Mutations at the interface between a nanobody and CcmA

The starting design is a 113-residue nanobody that sits against the β-strands of CcmA, a cell shape determination protein from Alphaproteobacteria. All structures and effects here are computational: a prediction, not an experiment, decides each outcome.

Target sequence: MFSRDSDKKERSYTSSSVIGTEMQINGNIKCQGHLVLKGKVKGNIECENLNISSEGNLRGNIKSHQSVIGGNFEGDVFSESLAIESSANIKGNLYYNSLEAEPGAKLDVQFIMGLEKEKEKEKKVKSSSKNSVKASKAKGTNG

Starting nanobody: EVQLVESGGGVVQPGGSLRLSCVASRILDDSSIMAWYRQTPGNQRDWLATIVSERMIFYADSVKGRFTVSRDNAKNTVYLQMNSLRPEDTALYYCRDHDFGYWGQGTLVTVSS

A model of the two together, with the target as the first chain:
Amino acid sequence: MFSRDSDKKERSYTSSSVIGTEMQINGNIKCQGHLVLKGKVKGNIECENLNISSEGNLRGNIKSHQSVIGGNFEGDVFSESLAIESSANIKGNLYYNSLEAEPGAKLDVQFIMGLEKEKEKEKKVKSSSKNSVKASKAKGTNG
Amino acid sequence: EVQLVESGGGVVQPGGSLRLSCVASRILDDSSIMAWYRQTPGNQRDWLATIVSERMIFYADSVKGRFTVSRDNAKNTVYLQMNSLRPEDTALYYCRDHDFGYWGQGTLVTVSS
Repeated sequence: MFSRDSDKKERSYTSSSVIGTEMQINGNIKCQGHLVLKGKVKGNIECENLNISSEGNLRGNIKSHQSVIGGNFEGDVFSESLAIESSANIKGNLYYNSLEAEPGAKLDVQFIMGLEKEKEKEKKVKSSSKNSVKASKAKGTNG
Repeated sequence: EVQLVESGGGVVQPGGSLRLSCVASRILDDSSIMAWYRQTPGNQRDWLATIVSERMIFYADSVKGRFTVSRDNAKNTVYLQMNSLRPEDTALYYCRDHDFGYWGQGTLVTVSS
């Protein structure tokens, strides 16, 4: 429920939750804000903004508004905005409405763009660091 | 454990329409990720569509414009509306609960005259 009073008086905490390098979590994580993953997680993450740092390791699925992946990830990503940093090592399916990818990332992925892709058909960008197999075996089968 | 029950499959002529339903045994909400796949004998399952939210819906190129996925959380049900059906759409159609990795048993769609 959104009201004028909550808009005027409520302070939105700009907080980052950090899973440090020595942490290992088996389980699902829901975070309403920004989550920085430097440790290991096996499970699904839902948050507004996810940053997997270069030392981070996630095996599971991501649902977010924005994801920045700089570490090791295996699973499916569902993000409005997805950024892949040069240090990333990713295997799985990437679903996004917008994508930025730095050269150097290691990708064994399918790229699945949402309905905004009519504008991008002339700017094809493929990662040069990994093969992308498009045939039937890579299309979101099995998570 | 989540159970998924697909229904609505059948025999239809080319150009026809079918609506598939998938009822989940768990409560679906706006954070649930649900998907449709299909499979022909001897082949891997092909992804068709995924509904993540009203603003994040994804389709395979082979069905874009012909198939529409939707969700009714009050009924714990995901739908696949299939229009302009072609013989190559003949397959066993599966619902998948992506959050937990469960599959339904499938519902058969046959497109032939």

Numbering is sequential along each chain and follows no antibody scheme. Nanobody residues I33, T50, V52 and H98 gather around target F78. On one side, CDR2 residues M56 and F58 and framework W47 cover neighbouring target surface, including S79, Y95 and I112. On the other, D30 in CDR1 and H98 and D99 in CDR3 supply hydrogen bonds. Each design is made from the best design so far and compared with it, and only improvements are carried forward.

The first design, D30E, lengthens an acidic residue that makes a backbone hydrogen bond to target K63. With this swap, the nanobody is predicted to bind much like the starting design. The bond persists, as expected if it depends little on side-chain length, although the pose shifts and binder I33 loses contact with K63.

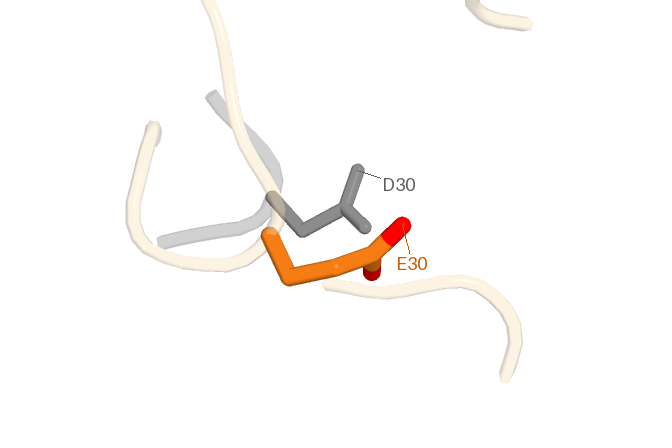
D30E is shown with no target residue near enough to draw; in close-ups, the old side chain is gray, the new one orange and target residues blue. The close-ups each come from a single predicted structure, whose polar contacts are dashed; the text counts only contacts that most of the models share.

M56V/I57F/F58Y alters a stretch of CDR2 where M56 rests on target S79 and E80, I57 grazes target L115, and F58 lies across target Y95, Y96, I112, M113 and G114. The computed verdict is detrimental. The variant cannot be placed reliably on the target. Disrupted packing at position 56 or 58 is plausible, but the mutations cannot be separated.

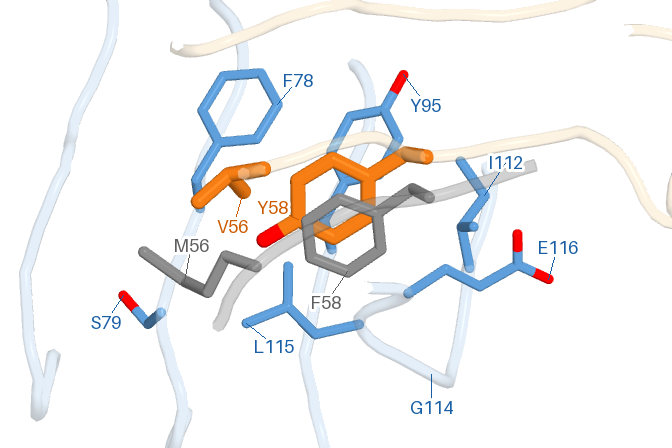
F58Y and M56V are shown with target residues including F78, S79, Y95 and I112.

R96N replaces a CDR3 arginine that has no consistent contact with the target. Predicted engagement improves, and this becomes the best design so far. The asparagine makes no consistent contact either, so the contacts do not explain the gain; an indirect effect on loop shape or charge is possible.

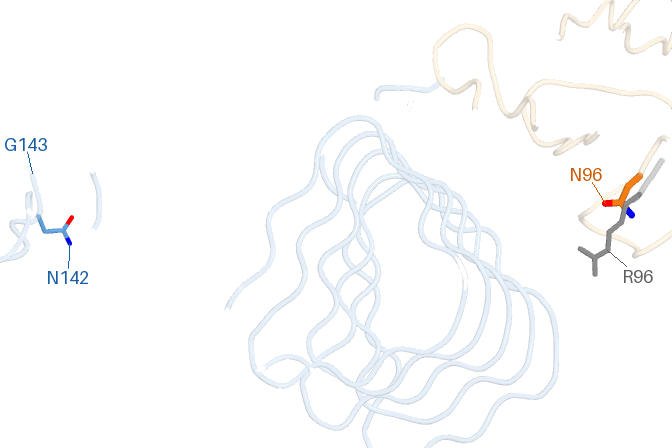
R96N is shown with target N142 and G143.

S31A/I33Y changes two CDR1 residues: S31 lightly brushes target K30, E46 and K63, while I33 sits against target K63 and F78. The variant is predicted to bind far more loosely, and its position on the target is uncertain. Tyrosine may be too bulky for the space beside F78, although S31A could also contribute.

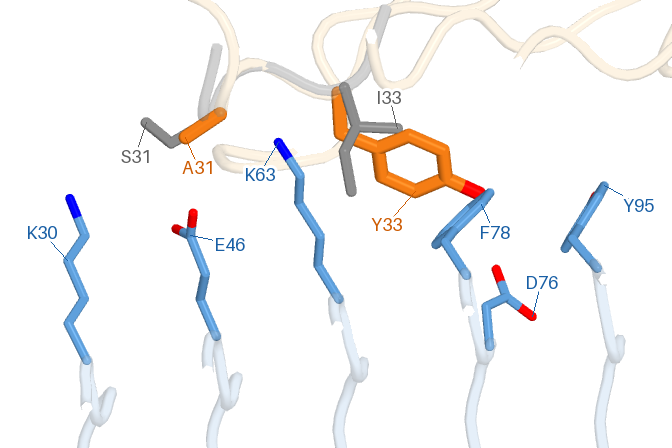
I33Y and S31A are overlaid on the earlier pose, near target K30, E46, K63 and F78.

D99M replaces a CDR3 aspartate that now only skims target N44. Judged against the best design so far, the modelled hold is neither firmer nor looser. Methionine lies against N44 and makes a backbone hydrogen bond to it, but these local contacts apparently add little.

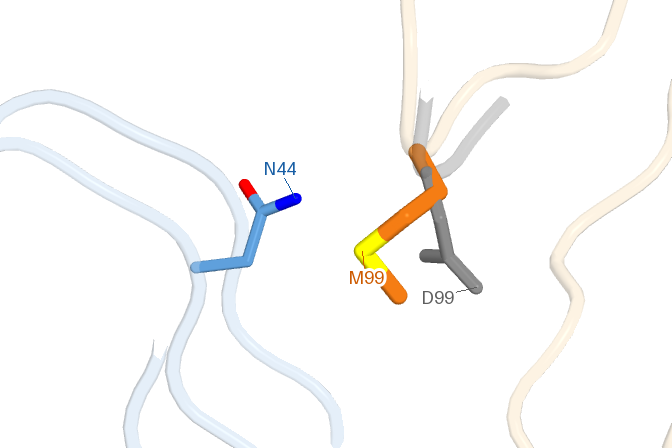
D99M is shown beside target N44.

M56T shortens the side chain that rests on target S79 and E80. In the model, it appears to leave the nanobody much worse at binding, with no well-defined pose. A short, β-branched residue probably cannot reproduce the reach and flexibility of methionine, a reading that also fits the earlier design containing M56V.

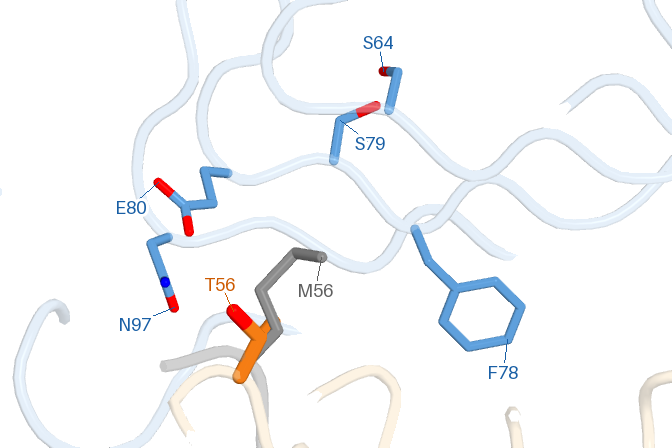
M56T is overlaid on the earlier pose, near target F78, S79, E80 and N97.

N96R/H98Y restores arginine at a position without steady target contact and replaces a histidine that touches target N61 and F78 and hydrogen-bonds to target D76. With both swaps, predicted binding ends up about level with the best design so far. Y98 retains only the packing against F78. The contacts do not explain why undoing R96N costs nothing here; the two mutations may offset each other.

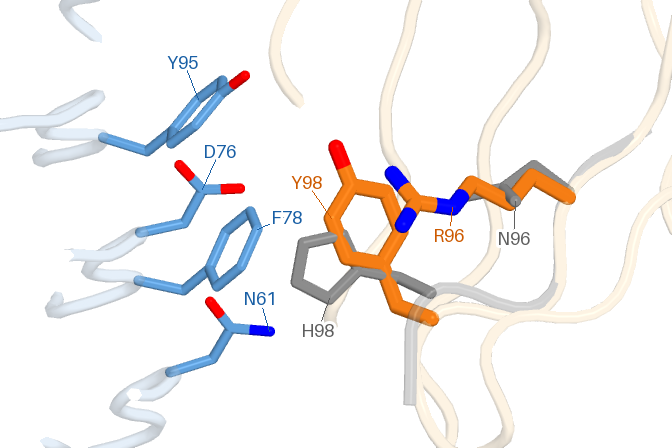
H98Y and N96R are shown with target N61, D76, F78 and Y95.

T50I puts a larger, nonpolar side chain where threonine makes only marginal contact with target F78. The change is computed to be inconsequential. I50 meets target F78 and Y95, but binder I33 loses its contact with target K63, so the new packing may be cancelled nearby.

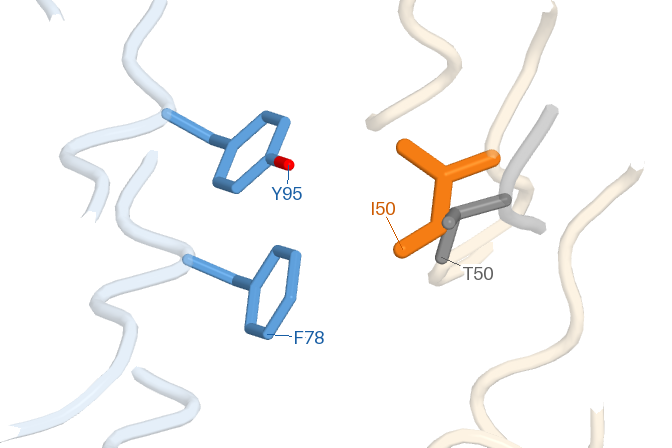
T50I is shown with target F78 and Y95.

Y59M/H98R replaces a CDR2 tyrosine that lacks steady target contact, together with the histidine that meets target N61, D76 and F78. Predicted engagement is comparable to that of the best design so far. M59 reaches target L115, and R98 forms a salt bridge with D76 but gives up the packing on N61 and F78. This looks like an even trade, and R96N remains the only mutation retained.

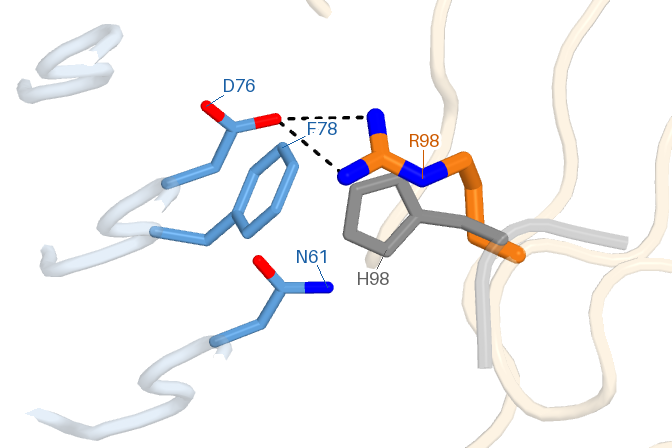
H98R is shown with target N61, D76 and F78.

I33V/D99M trims the residue lying against target K63 and F78 and again replaces the aspartate that skims target N44. The variant is predicted to bind far more tightly, and both mutations are carried forward. V33 keeps the contacts of isoleucine. M99 now extends across target N61, I62, K63 and F78, with backbone hydrogen bonds to N44 and N61, and binder H98 gains contact with target Y95. Since D99M alone was neutral, removing a methyl group at position 33 may let methionine settle beside F78. I33V is not tested alone.

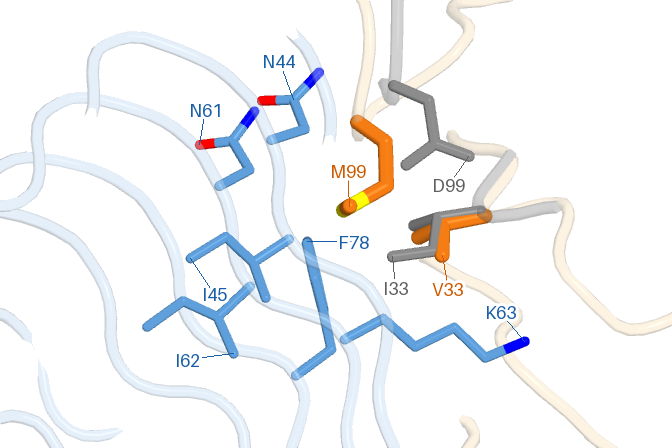
D99M and I33V are shown near target N44, N61, I62, K63 and F78, with the old binder overlaid on the new pose.

S31T/E54K adds a methyl group to the serine that brushes target K30, E46 and K63, and reverses the charge of a CDR2 residue with no regular target contact. Against the new best design, the predicted hold is far looser. No dependable pose emerges, so crowding at position 31 cannot be distinguished from a charge effect at position 54.

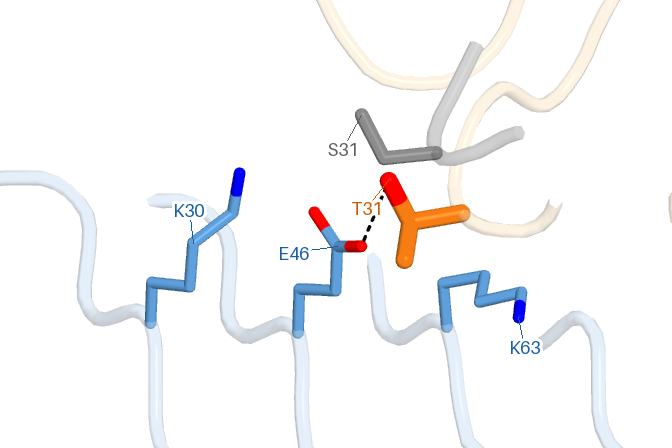
S31T is shown with target K30, E46 and K63.

T50W introduces a large aromatic group where threonine now sits against target F78. The model suggests that this leaves the nanobody much worse at binding. W50 contacts target F78 and Y95 and hydrogen-bonds to Y95, while binder S31 gains a hydrogen bond to target E46. However, binder W47 loses target Y95 and I112, and binder F58 loses target Y96. Isoleucine was tolerated here earlier, but tryptophan seems large enough to lift these neighbours away.

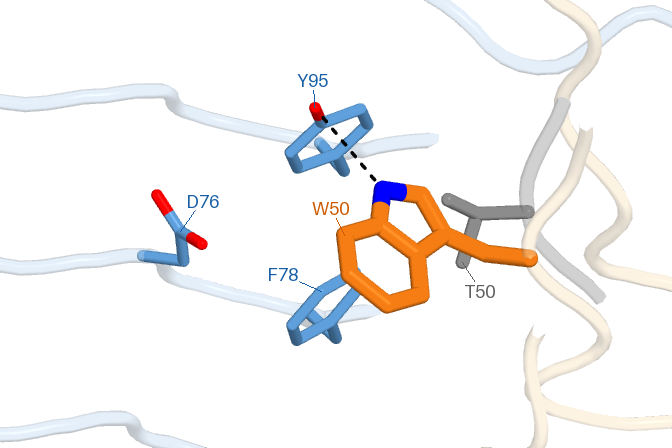
T50W is shown with target D76, F78 and Y95.

F58M/H98R changes the phenylalanine spanning target Y95, Y96 and I112 to G114, and the histidine that now bonds to target N61 and D76 and touches F78 and Y95. With these swaps, the nanobody ends up a much weaker predicted binder. R98 stays well connected, including a salt bridge to D76, and binder S31 and M56 gain contacts. M58, however, reaches only Y95 and G114, and binder W47 again loses its packing. Erosion of this aromatic patch is a likely cause, though neither mutation is isolated.

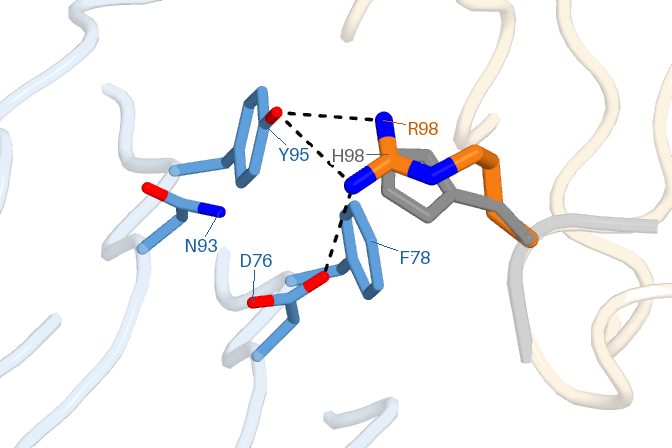
H98R is shown with target D76, F78, N93 and Y95.

R55Y/H98L replaces a CDR2 arginine that makes a backbone hydrogen bond to target N97, along with the same histidine. The computed verdict is strongly detrimental. Y55 preserves the backbone bond, whereas L98 keeps only target F78, and binder M99 loses its bond to target N61. A new bond from binder S31 to target E46 evidently does not compensate. Leucine's side chain cannot hydrogen-bond to target D76, which may account for part of the loss.

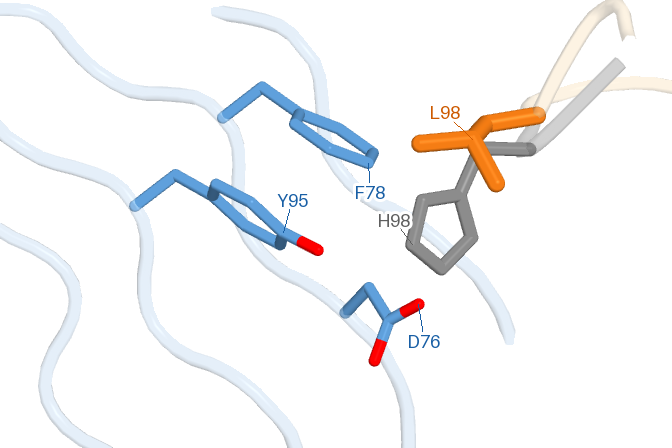
H98L is shown with target D76, F78 and Y95.

H98Y next appears alone, replacing the histidine that contacts target N61, D76, F78 and Y95. Predicted engagement is greatly reduced. Y98 still bonds to D76 and touches F78, but loses N61 and Y95, while binder M99 loses its bond to N61 and its packing on target I62 and K63. Tyrosine and arginine were both tolerated in paired mutations before I33V/D99M, which suggests that histidine matters most once it has M99 to hold in place.

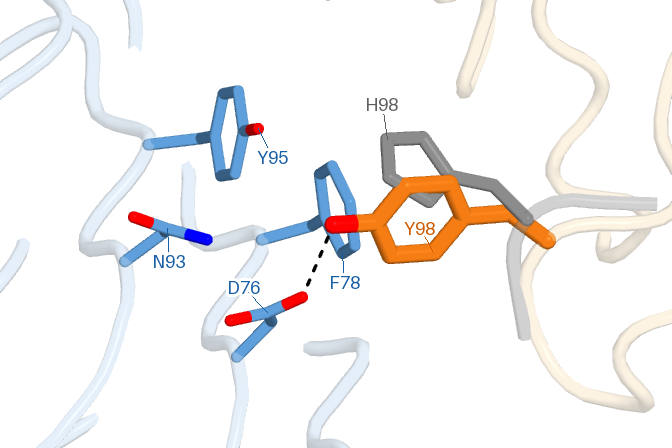
H98Y is shown near target D76, F78, N93 and Y95, with the old binder overlaid on the new pose.

I57V/Y59V/F100Y changes both flanks of the interface. I57 shares a main-chain hydrogen bond with target L115, Y59 now leans on that leucine, and F100 grazes target N28 and N44. The variant is predicted to bind more tightly, and all three mutations are kept. V57 retains the bond and adds packing on L115, while V59 largely withdraws. Y100 settles against N28 and N44 and hydrogen-bonds to target E46. Its hydroxyl plausibly suits this polar patch, but the valines may share the credit.

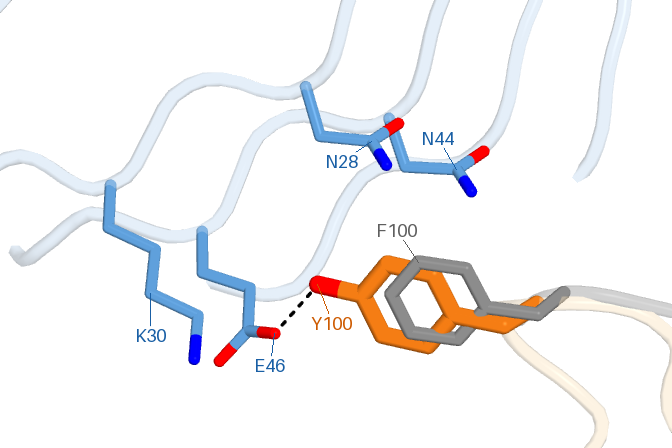
F100Y is shown with target N28, K30, N44 and E46.

S31R/R55L replaces the serine lightly touching target E46 and K63 and the arginine with a backbone bond to target N97. Relative to the best design so far, the modelled hold is far looser. The nanobody adopts a different pose, in which R31 forms a salt bridge with target E100, a main-chain bond with target A101 and a contact with target E102. L55 has no steady partner. Arginine may fit poorly at the original site, although R55L could also drive the move.

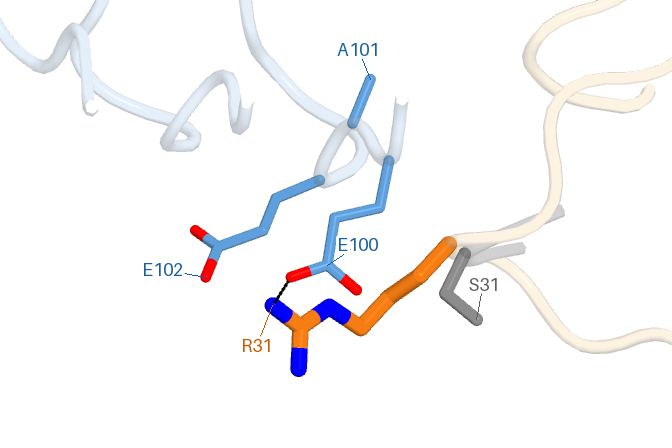
S31R is shown near target E100, A101 and E102, with the old binder overlaid on the new pose.

R55P/F58L/H98F alters the arginine bonded to target N97, the phenylalanine covering the patch around target Y95 and I112, and the histidine bonded to target N61 and D76. In the model, the nanobody appears far worse at binding and cannot be positioned with confidence. Proline may distort CDR2, leucine offers less surface, and phenylalanine lacks a polar group for D76; any of these could contribute.

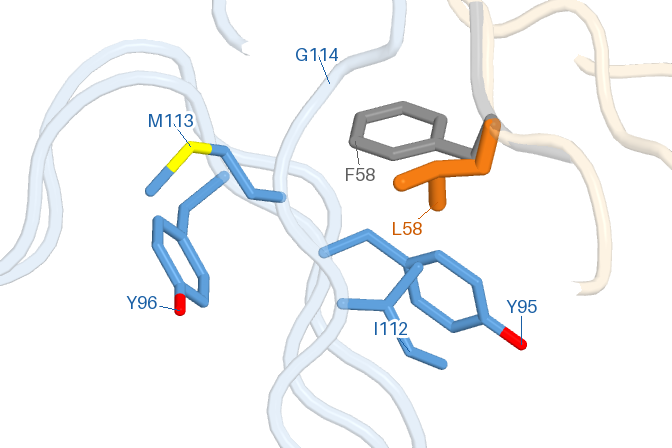
F58L is overlaid on the earlier pose, near target Y95, Y96, I112, M113 and G114.

The best design overall is I33V/I57V/Y59V/R96N/D99M/F100Y. It is predicted to bind far better than the starting design, and its interface is modelled with confidence.

Final nanobody: EVQLVESGGGVVQPGGSLRLSCVASRILDDSSVMAWYRQTPGNQRDWLATIVSERMVFVADSVKGRFTVSRDNAKNTVYLQMNSLRPEDTALYYCNDHMYGYWGQGTLVTVSS

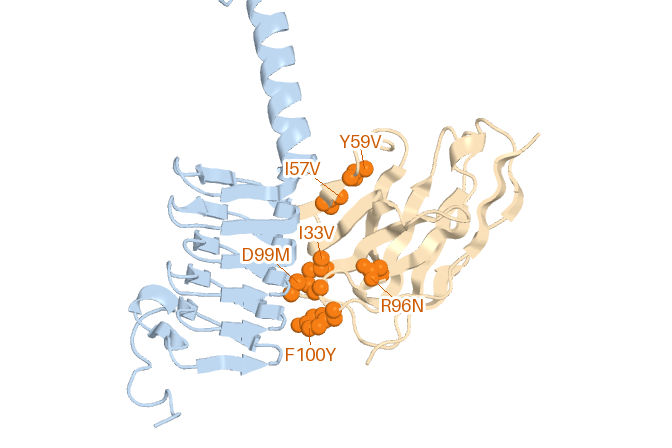
The final complex is shown with the target in pale blue, the binder in pale orange and side chains that differ from the start as orange spheres.

The predictions favor a binder that surrounds target F78 with closely fitting side chains: compact residues at 33, 50 and 52, and long, flexible methionines at 56 and 99, with M99 paying off alongside V33. In that setting they favor histidine at 98, which combines hydrogen bonds to target N61 and D76 with packing on F78 and Y95. Asparagine is preferred at binder position 96, for reasons the contacts do not reveal.

On one flank, the favored design keeps aromatic W47 and F58 against target Y95 and I112. Backbone bonds link binder R55 and V57 to target N97 and L115, and framework K64 touches L115 and forms a salt bridge with target E118. On the other flank, binder D30 keeps its backbone bond to target K63, and Y100 offers a ring and a hydroxyl to target N28, N44 and E46.

The predictions argue against tryptophan at binder position 50, a short branched residue at 56, and replacing H98 once M99 is seated. Less directly, because the evidence comes from combined mutations, they also disfavor a bulky residue at 33 and substitutions at S31 or F58. Across these designs, added contacts tend to improve predicted binding only when the existing packing around target F78 and Y95 is preserved.